# Minibinder variants against a NifU N-terminal domain protein

A phenylalanine near the start of the target chain offered an aromatic surface in a site otherwise rich in acidic side chains. The target was a NIF system FeS cluster assembly NifU N-terminal domain-containing protein from Planctomycetota, possibly a single domain of it. All structures and binding effects described here were predicted by computation, not measured in a laboratory.

Target sequence: MPSEEEFYQEHILDHYEDPFHRGHLAEATHAHEDKNPLCGDVVRIELALDDDGKIKNVYFNGDGCVISQASASMLIEEMYGKTVDDVKNFTAEEMLNLYGPRLTPNRQKCCLLSWKVLQSAVHSPLTTDN

Starting minibinder, 63 residues: QRMSPAELFKLFIKIALRLKEEGKTEFFEEAKARILRMLESHPKKAYERTERLIDNVISRLLN

Folding the sequences together gives this model.
Amino acid sequence: MPSEEEFYQEHILDHYEDPFHRGHLAEATHAHEDKNPLCGDVVRIELALDDDGKIKNVYFNGDGCVISQASASMLIEEMYGKTVDDVKNFTAEEMLNLYGPRLTPNRQKCCLLSWKVLQSAVHSPLTTDN
Amino acid sequence: QRMSPAELFKLFIKIALRLKEEGKTEFFEEAKARILRMLESHPKKAYERTERLIDNVISRLLN
């Protein structure tokens, strides 16, 4: 009989293969991109904030391991429709719990890449100068 | 406070495995409905993803 862990791994793989919002958001108001220097994973998050500071829409793009890409999908799915304050209060430990499986310290960095990018993105408006 | 789609799916798996072990598979659909109601506050794509994954769990446990 399949274990709880086996079924949950299918959830992670589903996010990797059919991610929530992978692509570019033309109407983005905020964005940030970073990479994990350990393994070269890249994540970019683009978000549109409405007048109340709510995430009206959010997309990610990038390249990397299953952990970094699936966790990015899970993160932006969870944060869709939340506020900048909700994002700021969402901790690294909560991100690791959102992903689920226990990870070695190096793999935790893969999981937290998207979380770090999102924390920076909410402070990175695209509309300056132009 | 609010459970994430991932936490709700994990909860469903635990319930479904317990129901299977107890020979109570007729309750799979009620458990599914209760979990999906908790997902109504989440984006439509999150709801649909979780519904699809739940259906797969049920299908595999009935085989």

The binder's first helix lay against target Glu4, Phe7 and Tyr8. Its third helix ran from target Asp14, Asp18 and Glu77 back to Phe7. Each trial was made on the best design so far and compared with it, and changes were kept only when predicted binding improved.

## Trial 1: Phe9 to Ser, Ile13 to Met, Val57 to Ala

The takeaway for Phe9 to Ser, Ile13 to Met and Val57 to Ala was that predicted binding deteriorated. Binder Phe9 had rested on target Tyr8 and His11, whereas serine only grazed the surface. Met13 kept target Phe7 but lost Glu4, and Ala57 no longer reached Phe7. Thinner cover of the target's rings probably hurt, though no single change could be blamed.

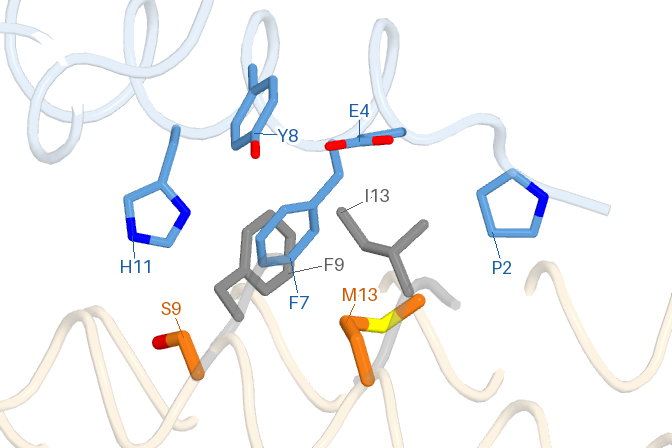
Ile13 to Met and Phe9 to Ser, with old side chains gray, new ones orange, and target residues including Phe7, Tyr8 and His11 blue. Each close-up shows one of several predicted models, with close polar atoms joined by dashes; the discussion ignores those that don't recur across predictions.

## Trial 2: Ser4 to Leu, Leu53 to Gln, Leu61 to Tyr

For predicted binding, combining Ser4 to Leu, Leu53 to Gln and Leu61 to Tyr was harmful. Binder Leu4 reached target Glu94, Asn97 and Leu98, while Gln53 and Tyr61 added hydrogen bonds to target Asp14 and the Pro2 backbone, respectively. Binder Leu17 lost target Glu4, but the contacts did not clearly explain the decline.

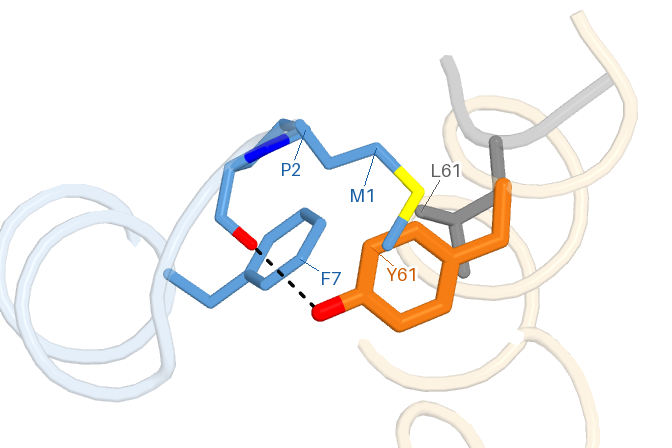
Leu61 to Tyr beside target Met1, Pro2 and Phe7.

## Trial 3: Val57 to Tyr

If Val57 were changed to Tyr, the prediction ran, binding would probably be compromised. Valine had sat against target Phe7, but tyrosine met Pro2 instead, and the binder's first helix lost contacts with target Glu4, Tyr8 and His11. The ring may have been too bulky to let both helices settle around Phe7.

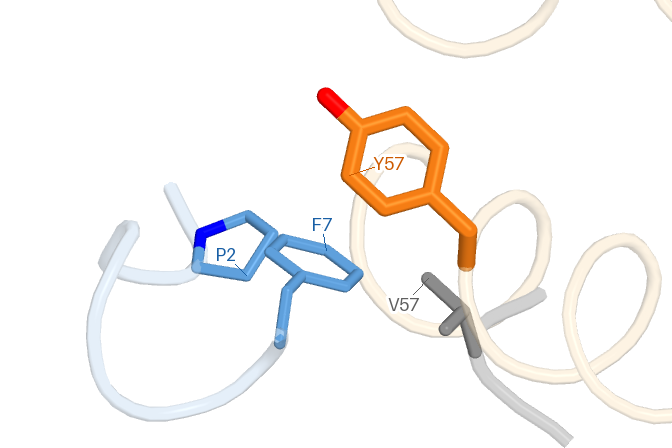
Val57 to Tyr with target Pro2 and Phe7.

## Trial 4: Ile13 to Tyr

Ile13 to Tyr reduced predicted target engagement relative to the best design so far. Tyrosine still touched target Glu4 and Phe7 and added hydrogen bonds to the Pro2 and Glu4 backbone. However, binder Lys14 and Leu17 came off target Glu4, and binder Asn56 lost its hydrogen bond to target Glu10. The large ring plausibly gained its contacts at the expense of others.

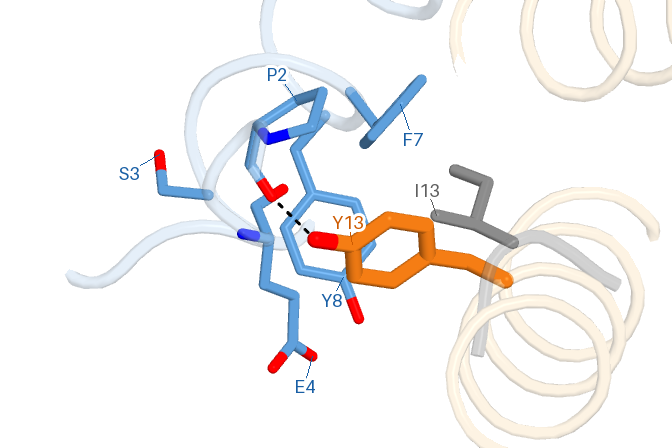
Ile13 to Tyr among target Pro2, Glu4, Phe7 and Tyr8.

## Trial 5: Ile13 to Met

The takeaway for Ile13 to Met alone was that predicted binding held steady. Methionine retained target Glu4 and Phe7 and also reached Tyr8, while binder Leu61 lost Phe7. A flexible nonpolar chain apparently fitted where the rigid tyrosine had not, but offered no net gain.

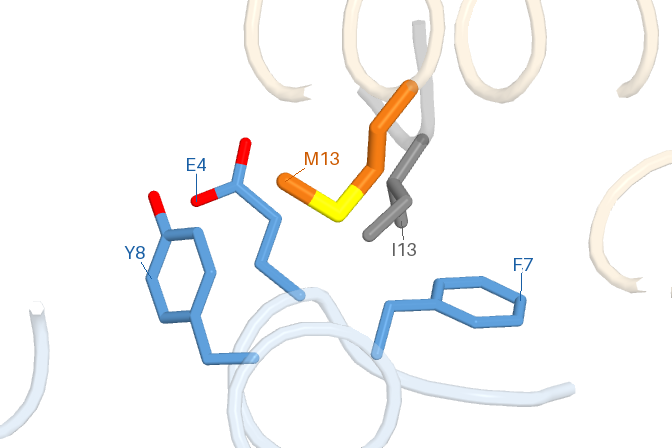
Ile13 to Met with target Glu4, Phe7 and Tyr8.

## Trial 6: Lys14 to Glu

For modelled binding, Lys14 to Glu was inconsequential. Lysine had leaned on target Glu4, and glutamate put a negative charge beside that acid. Tolerance of the reversal suggested that the pair contributed little, perhaps because water screened the charges.

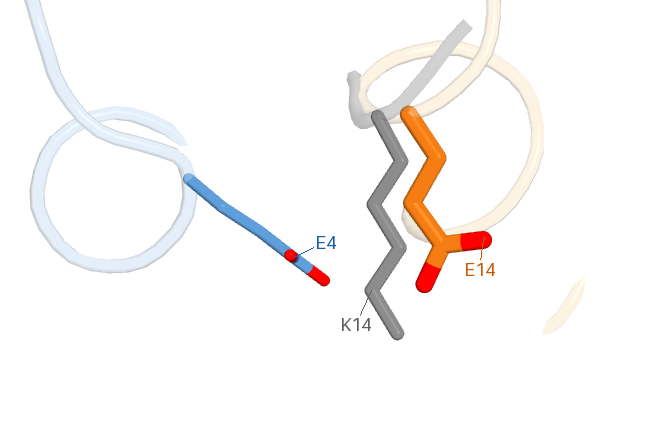
Lys14 to Glu beside target Glu4.

## Trial 7: Gln1 to Pro

With Gln1 changed to Pro, binding was expected to be untouched. Neither residue made lasting contact from this end of the binder. Binder Arg2 and Lys45 gained hydrogen bonds to the backbone of target Tyr80 and Pro19, respectively, without evident benefit.

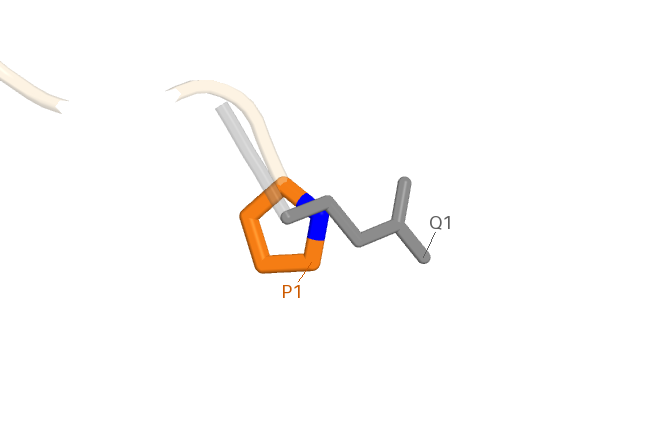
Gln1 to Pro, with the old binder overlaid on the new pose and no target residue near enough to draw.

## Trial 8: Arg49 to Asp

Arg49 to Asp sharply reduced computed target engagement. Arginine had formed salt bridges with target Asp14 and Glu77, lain against His15, and hydrogen-bonded to both His15 and the Asp18 backbone. Aspartate lost all of this and sat close to Glu77. A short, negative side chain likely could neither span nor neutralize this acidic patch.

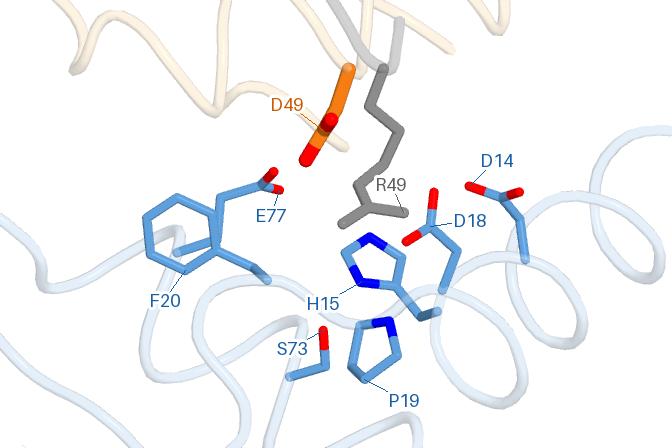
Arg49 to Asp among target Asp14, His15, Asp18 and Glu77.

## Trial 9: Lys10 to Arg

The takeaway for Lys10 to Arg was that predicted binding improved, and the change was kept. Arginine stayed on target Tyr8 and added hydrogen bonds to the backbone of Asn97 and Leu98. Its broad guanidinium group probably reached carbonyls that lysine had missed. Elsewhere, binder Lys45 and Arg60 gained salt bridges to target Asp18 and Glu6, respectively.

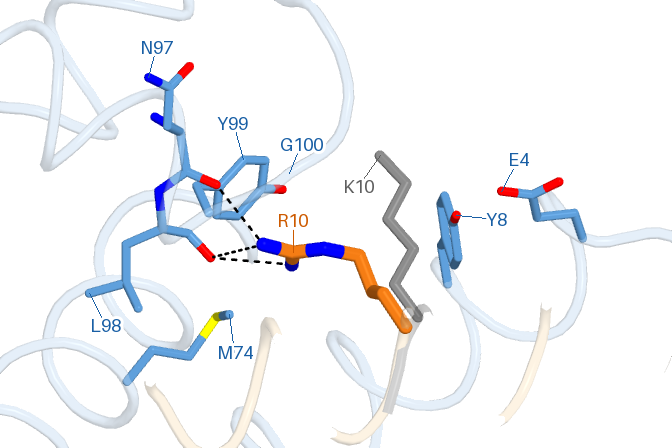
Lys10 to Arg with target Tyr8, Asn97 and Leu98.

## Trial 10: Arg49 to His

For predicted binding, Arg49 to His was very harmful. Histidine touched target His15 and hydrogen-bonded to Asp14, but the salt bridges to Asp14 and Glu77 disappeared, as did the bond to the Asp18 backbone. Since histidine is shorter and mostly neutral, this suggested that the patch needed reach and positive charge as well as polarity.

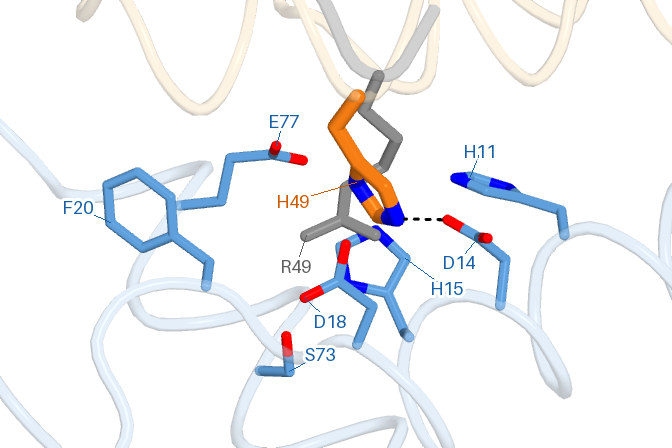
Arg49 to His among target Asp14, His15, Asp18 and Glu77.

## Trial 11: Arg10 to Lys, Lys14 to Asn, Leu17 to Arg

If Arg10 to Lys, Lys14 to Asn and Leu17 to Arg were made together, binding was predicted to stay about the same. Binder Lys10 gave up the backbone bonds to target Asn97 and Leu98, and Asn14 only brushed target Glu4. Arg17 spread over target Met1, Ser3 and Phe7 and hydrogen-bonded to the Pro2 backbone, possibly offsetting the loss at position 10.

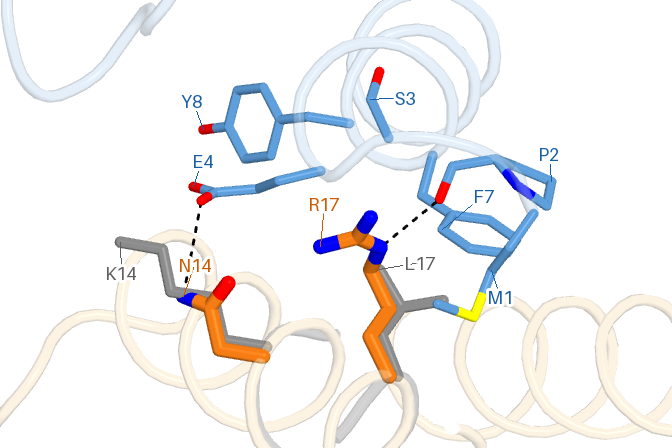
Leu17 to Arg and Lys14 to Asn near target Met1, Pro2, Ser3, Glu4 and Phe7.

## Trial 12: Arg10 to Tyr

Arg10 to Tyr left predicted engagement comparable to the best design so far. Tyrosine lay against target Tyr8, His11 and Leu98 and hydrogen-bonded to His11 and the backbone of Leu98 and Tyr99. Like arginine, it paired a flat surface with a polar tip, which may explain the tie. Arg10 stayed.

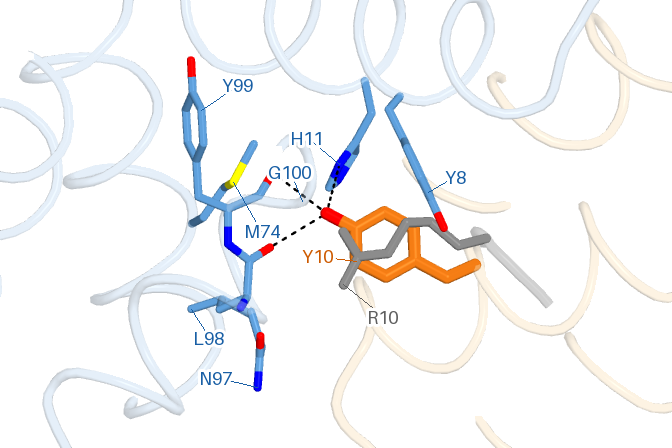
Arg10 to Tyr with target Tyr8, His11, Leu98 and Tyr99.

## Trial 13: Pro43 to Val

The takeaway for Pro43 to Val was that modelled binding held steady. From this binder loop, valine touched target Phe20 and Tyr80 as proline had. Either compact nonpolar side chain seemed adequate against those rings.

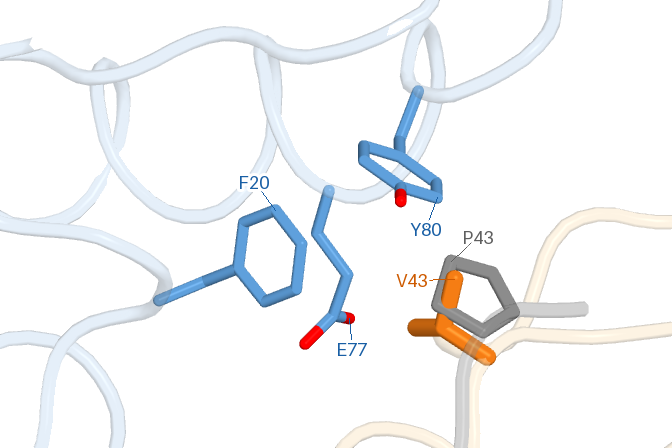
Pro43 to Val near target Phe20, Glu77 and Tyr80.

## Trial 14: Ile13 to Val

For predicted binding, Ile13 to Val was beneficial, and it was carried forward. Although a carbon smaller, valine maintained contact with target Glu4, Phe7 and Tyr8, and binder Phe9 now reached Phe7. Binder Lys45 lost its links to target Asp18 and Pro19. With tyrosine unfavorable and methionine neutral, position 13 appeared short of room, and valine may have let the helix seat better.

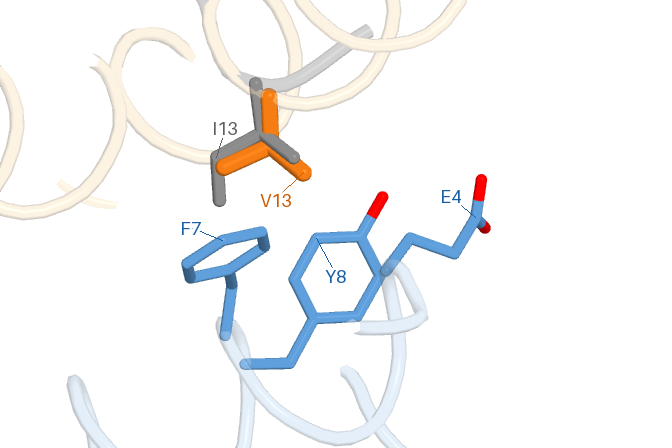
Ile13 to Val with target Glu4, Phe7 and Tyr8.

## Trial 15: Ser4 to Asn, Arg10 to Tyr, Lys20 to Phe

If Ser4 to Asn, Arg10 to Tyr and Lys20 to Phe were combined, binding was expected to be severely compromised. Binder positions 4 and 20 still touched target Glu78 and Met1, respectively. Tyr10 lost arginine's backbone bonds to target Asn97 and Leu98, kept Tyr8 and Tyr99, and gained His11 and Gly100. Tyrosine alone had been neutral in an earlier design, and these contacts did not account for so large a drop.

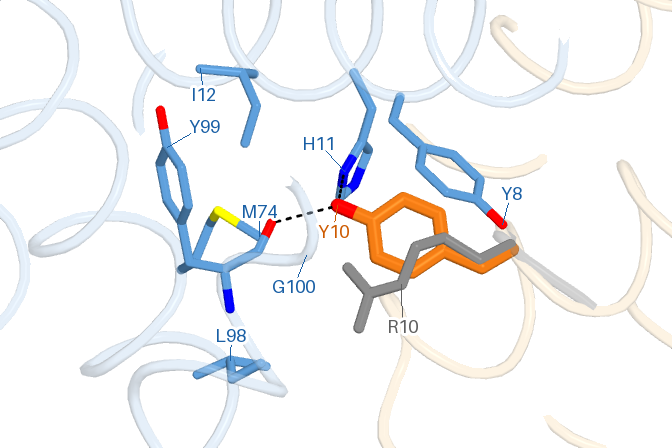
Arg10 to Tyr beside target Tyr8, His11, Tyr99 and Gly100.

## Trial 16: Pro5 to Ala, Leu17 to Phe, Arg60 to Lys

Pro5 to Ala, Leu17 to Phe and Arg60 to Lys together improved computed engagement, and all were kept. Where leucine had touched only target Glu4, Phe17 also covered Ser3 and Phe7. Ala5 largely withdrew from target Glu77, and Lys60 stayed on target Pro2 and Phe7 without arginine's salt bridge to Glu10. Binder Arg2 and Lys45 gained salt bridges to target Glu78 and Asp18, respectively. Aromatic packing against Phe7 may have helped, but no change was tested alone.

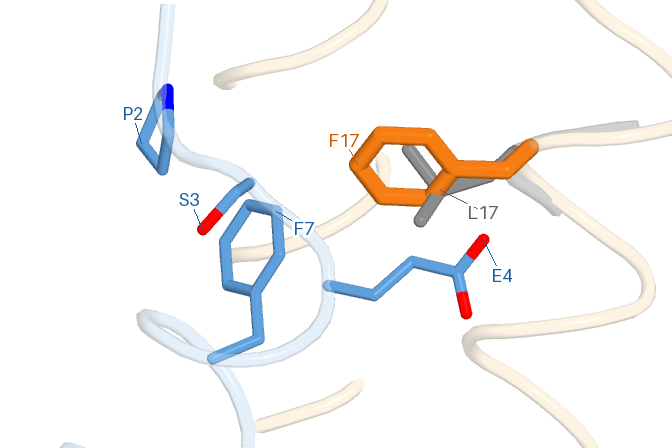
Leu17 to Phe with target Pro2, Ser3, Glu4 and Phe7.

## Trial 17: Pro43 to Ala, Arg49 to Gln, Asn56 to Asp

The takeaway for Pro43 to Ala, Arg49 to Gln and Asn56 to Asp was that predicted binding deteriorated greatly. Ala43 lost target Phe20 and scarcely met Tyr80, while Gln49 only skimmed the acidic patch. Asp56 replaced a hydrogen bond to target Glu10 with a like charge. Losing Arg49 was a likely cause given the earlier trials, though the other changes may have contributed.

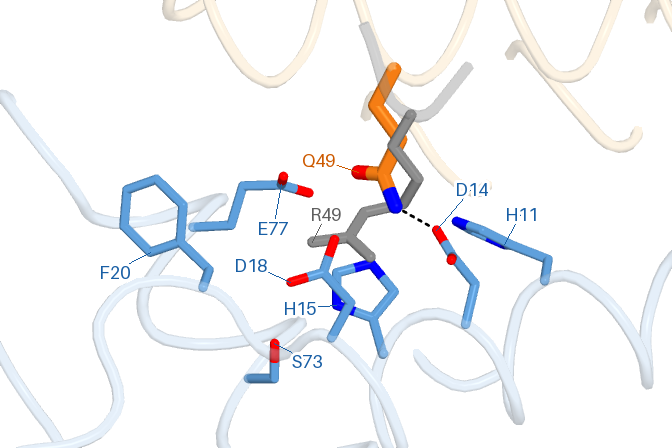
Arg49 to Gln among target Asp14, His15, Asp18 and Glu77.

## Trial 18: Arg10 to Ala, Val13 to Met, Lys20 to Glu

For predicted binding, the set of Arg10 to Ala, Val13 to Met and Lys20 to Glu was harmful. Ala10 still touched target Tyr8, but its methyl group could not hydrogen-bond to the backbone of Asn97 through Tyr99. Met13 lost target Glu4, and Glu20 hardly reached target Met1. The set undid earlier favorable changes at positions 10 and 13, which probably mattered, although their shares could not be separated.

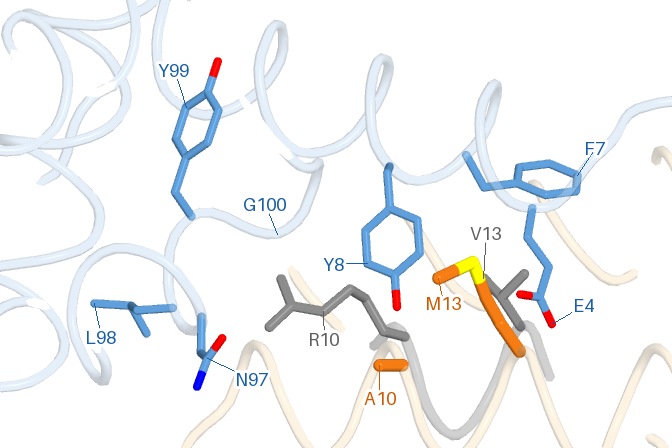
Arg10 to Ala and Val13 to Met near target Glu4, Phe7, Tyr8 and Asn97 through Gly100.

## The best design and what the target favored

The best design overall came from trial 16 and was predicted to bind far better than the start. It carried Pro5 to Ala, Lys10 to Arg, Ile13 to Val, Leu17 to Phe and Arg60 to Lys, and its interface was modelled with confidence.

Final sequence: QRMSAAELFRLFVKIAFRLKEEGKTEFFEEAKARILRMLESHPKKAYERTERLIDNVISKLLN

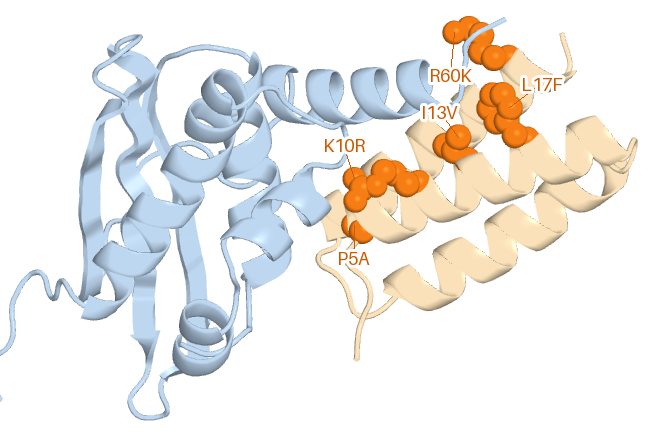
The whole final complex, with the target pale blue, the binder pale orange and side chains that differ from the start as orange spheres.

The predictions most clearly favored arginine at binder position 49, bridging target Asp14 and Glu77, with binder Lys45 and Arg52 meeting the same acidic patch. At position 10 they favored a long side chain able to rest on target Tyr8 and hydrogen-bond to the backbone around Leu98. Arginine did this, and tyrosine matched it as a single change. Around target Phe7 they favored compact valines at binder positions 13 and 57 and, on the weaker evidence of combined changes, phenylalanines at 9 and 17.

Binder positions 1, 14 and 43 tolerated the single changes tried. The predictions argued against short acidic or neutral residues at 49, bulky rings at 13 and 57, and stripping away the nonpolar cover of target Phe7 and Tyr8.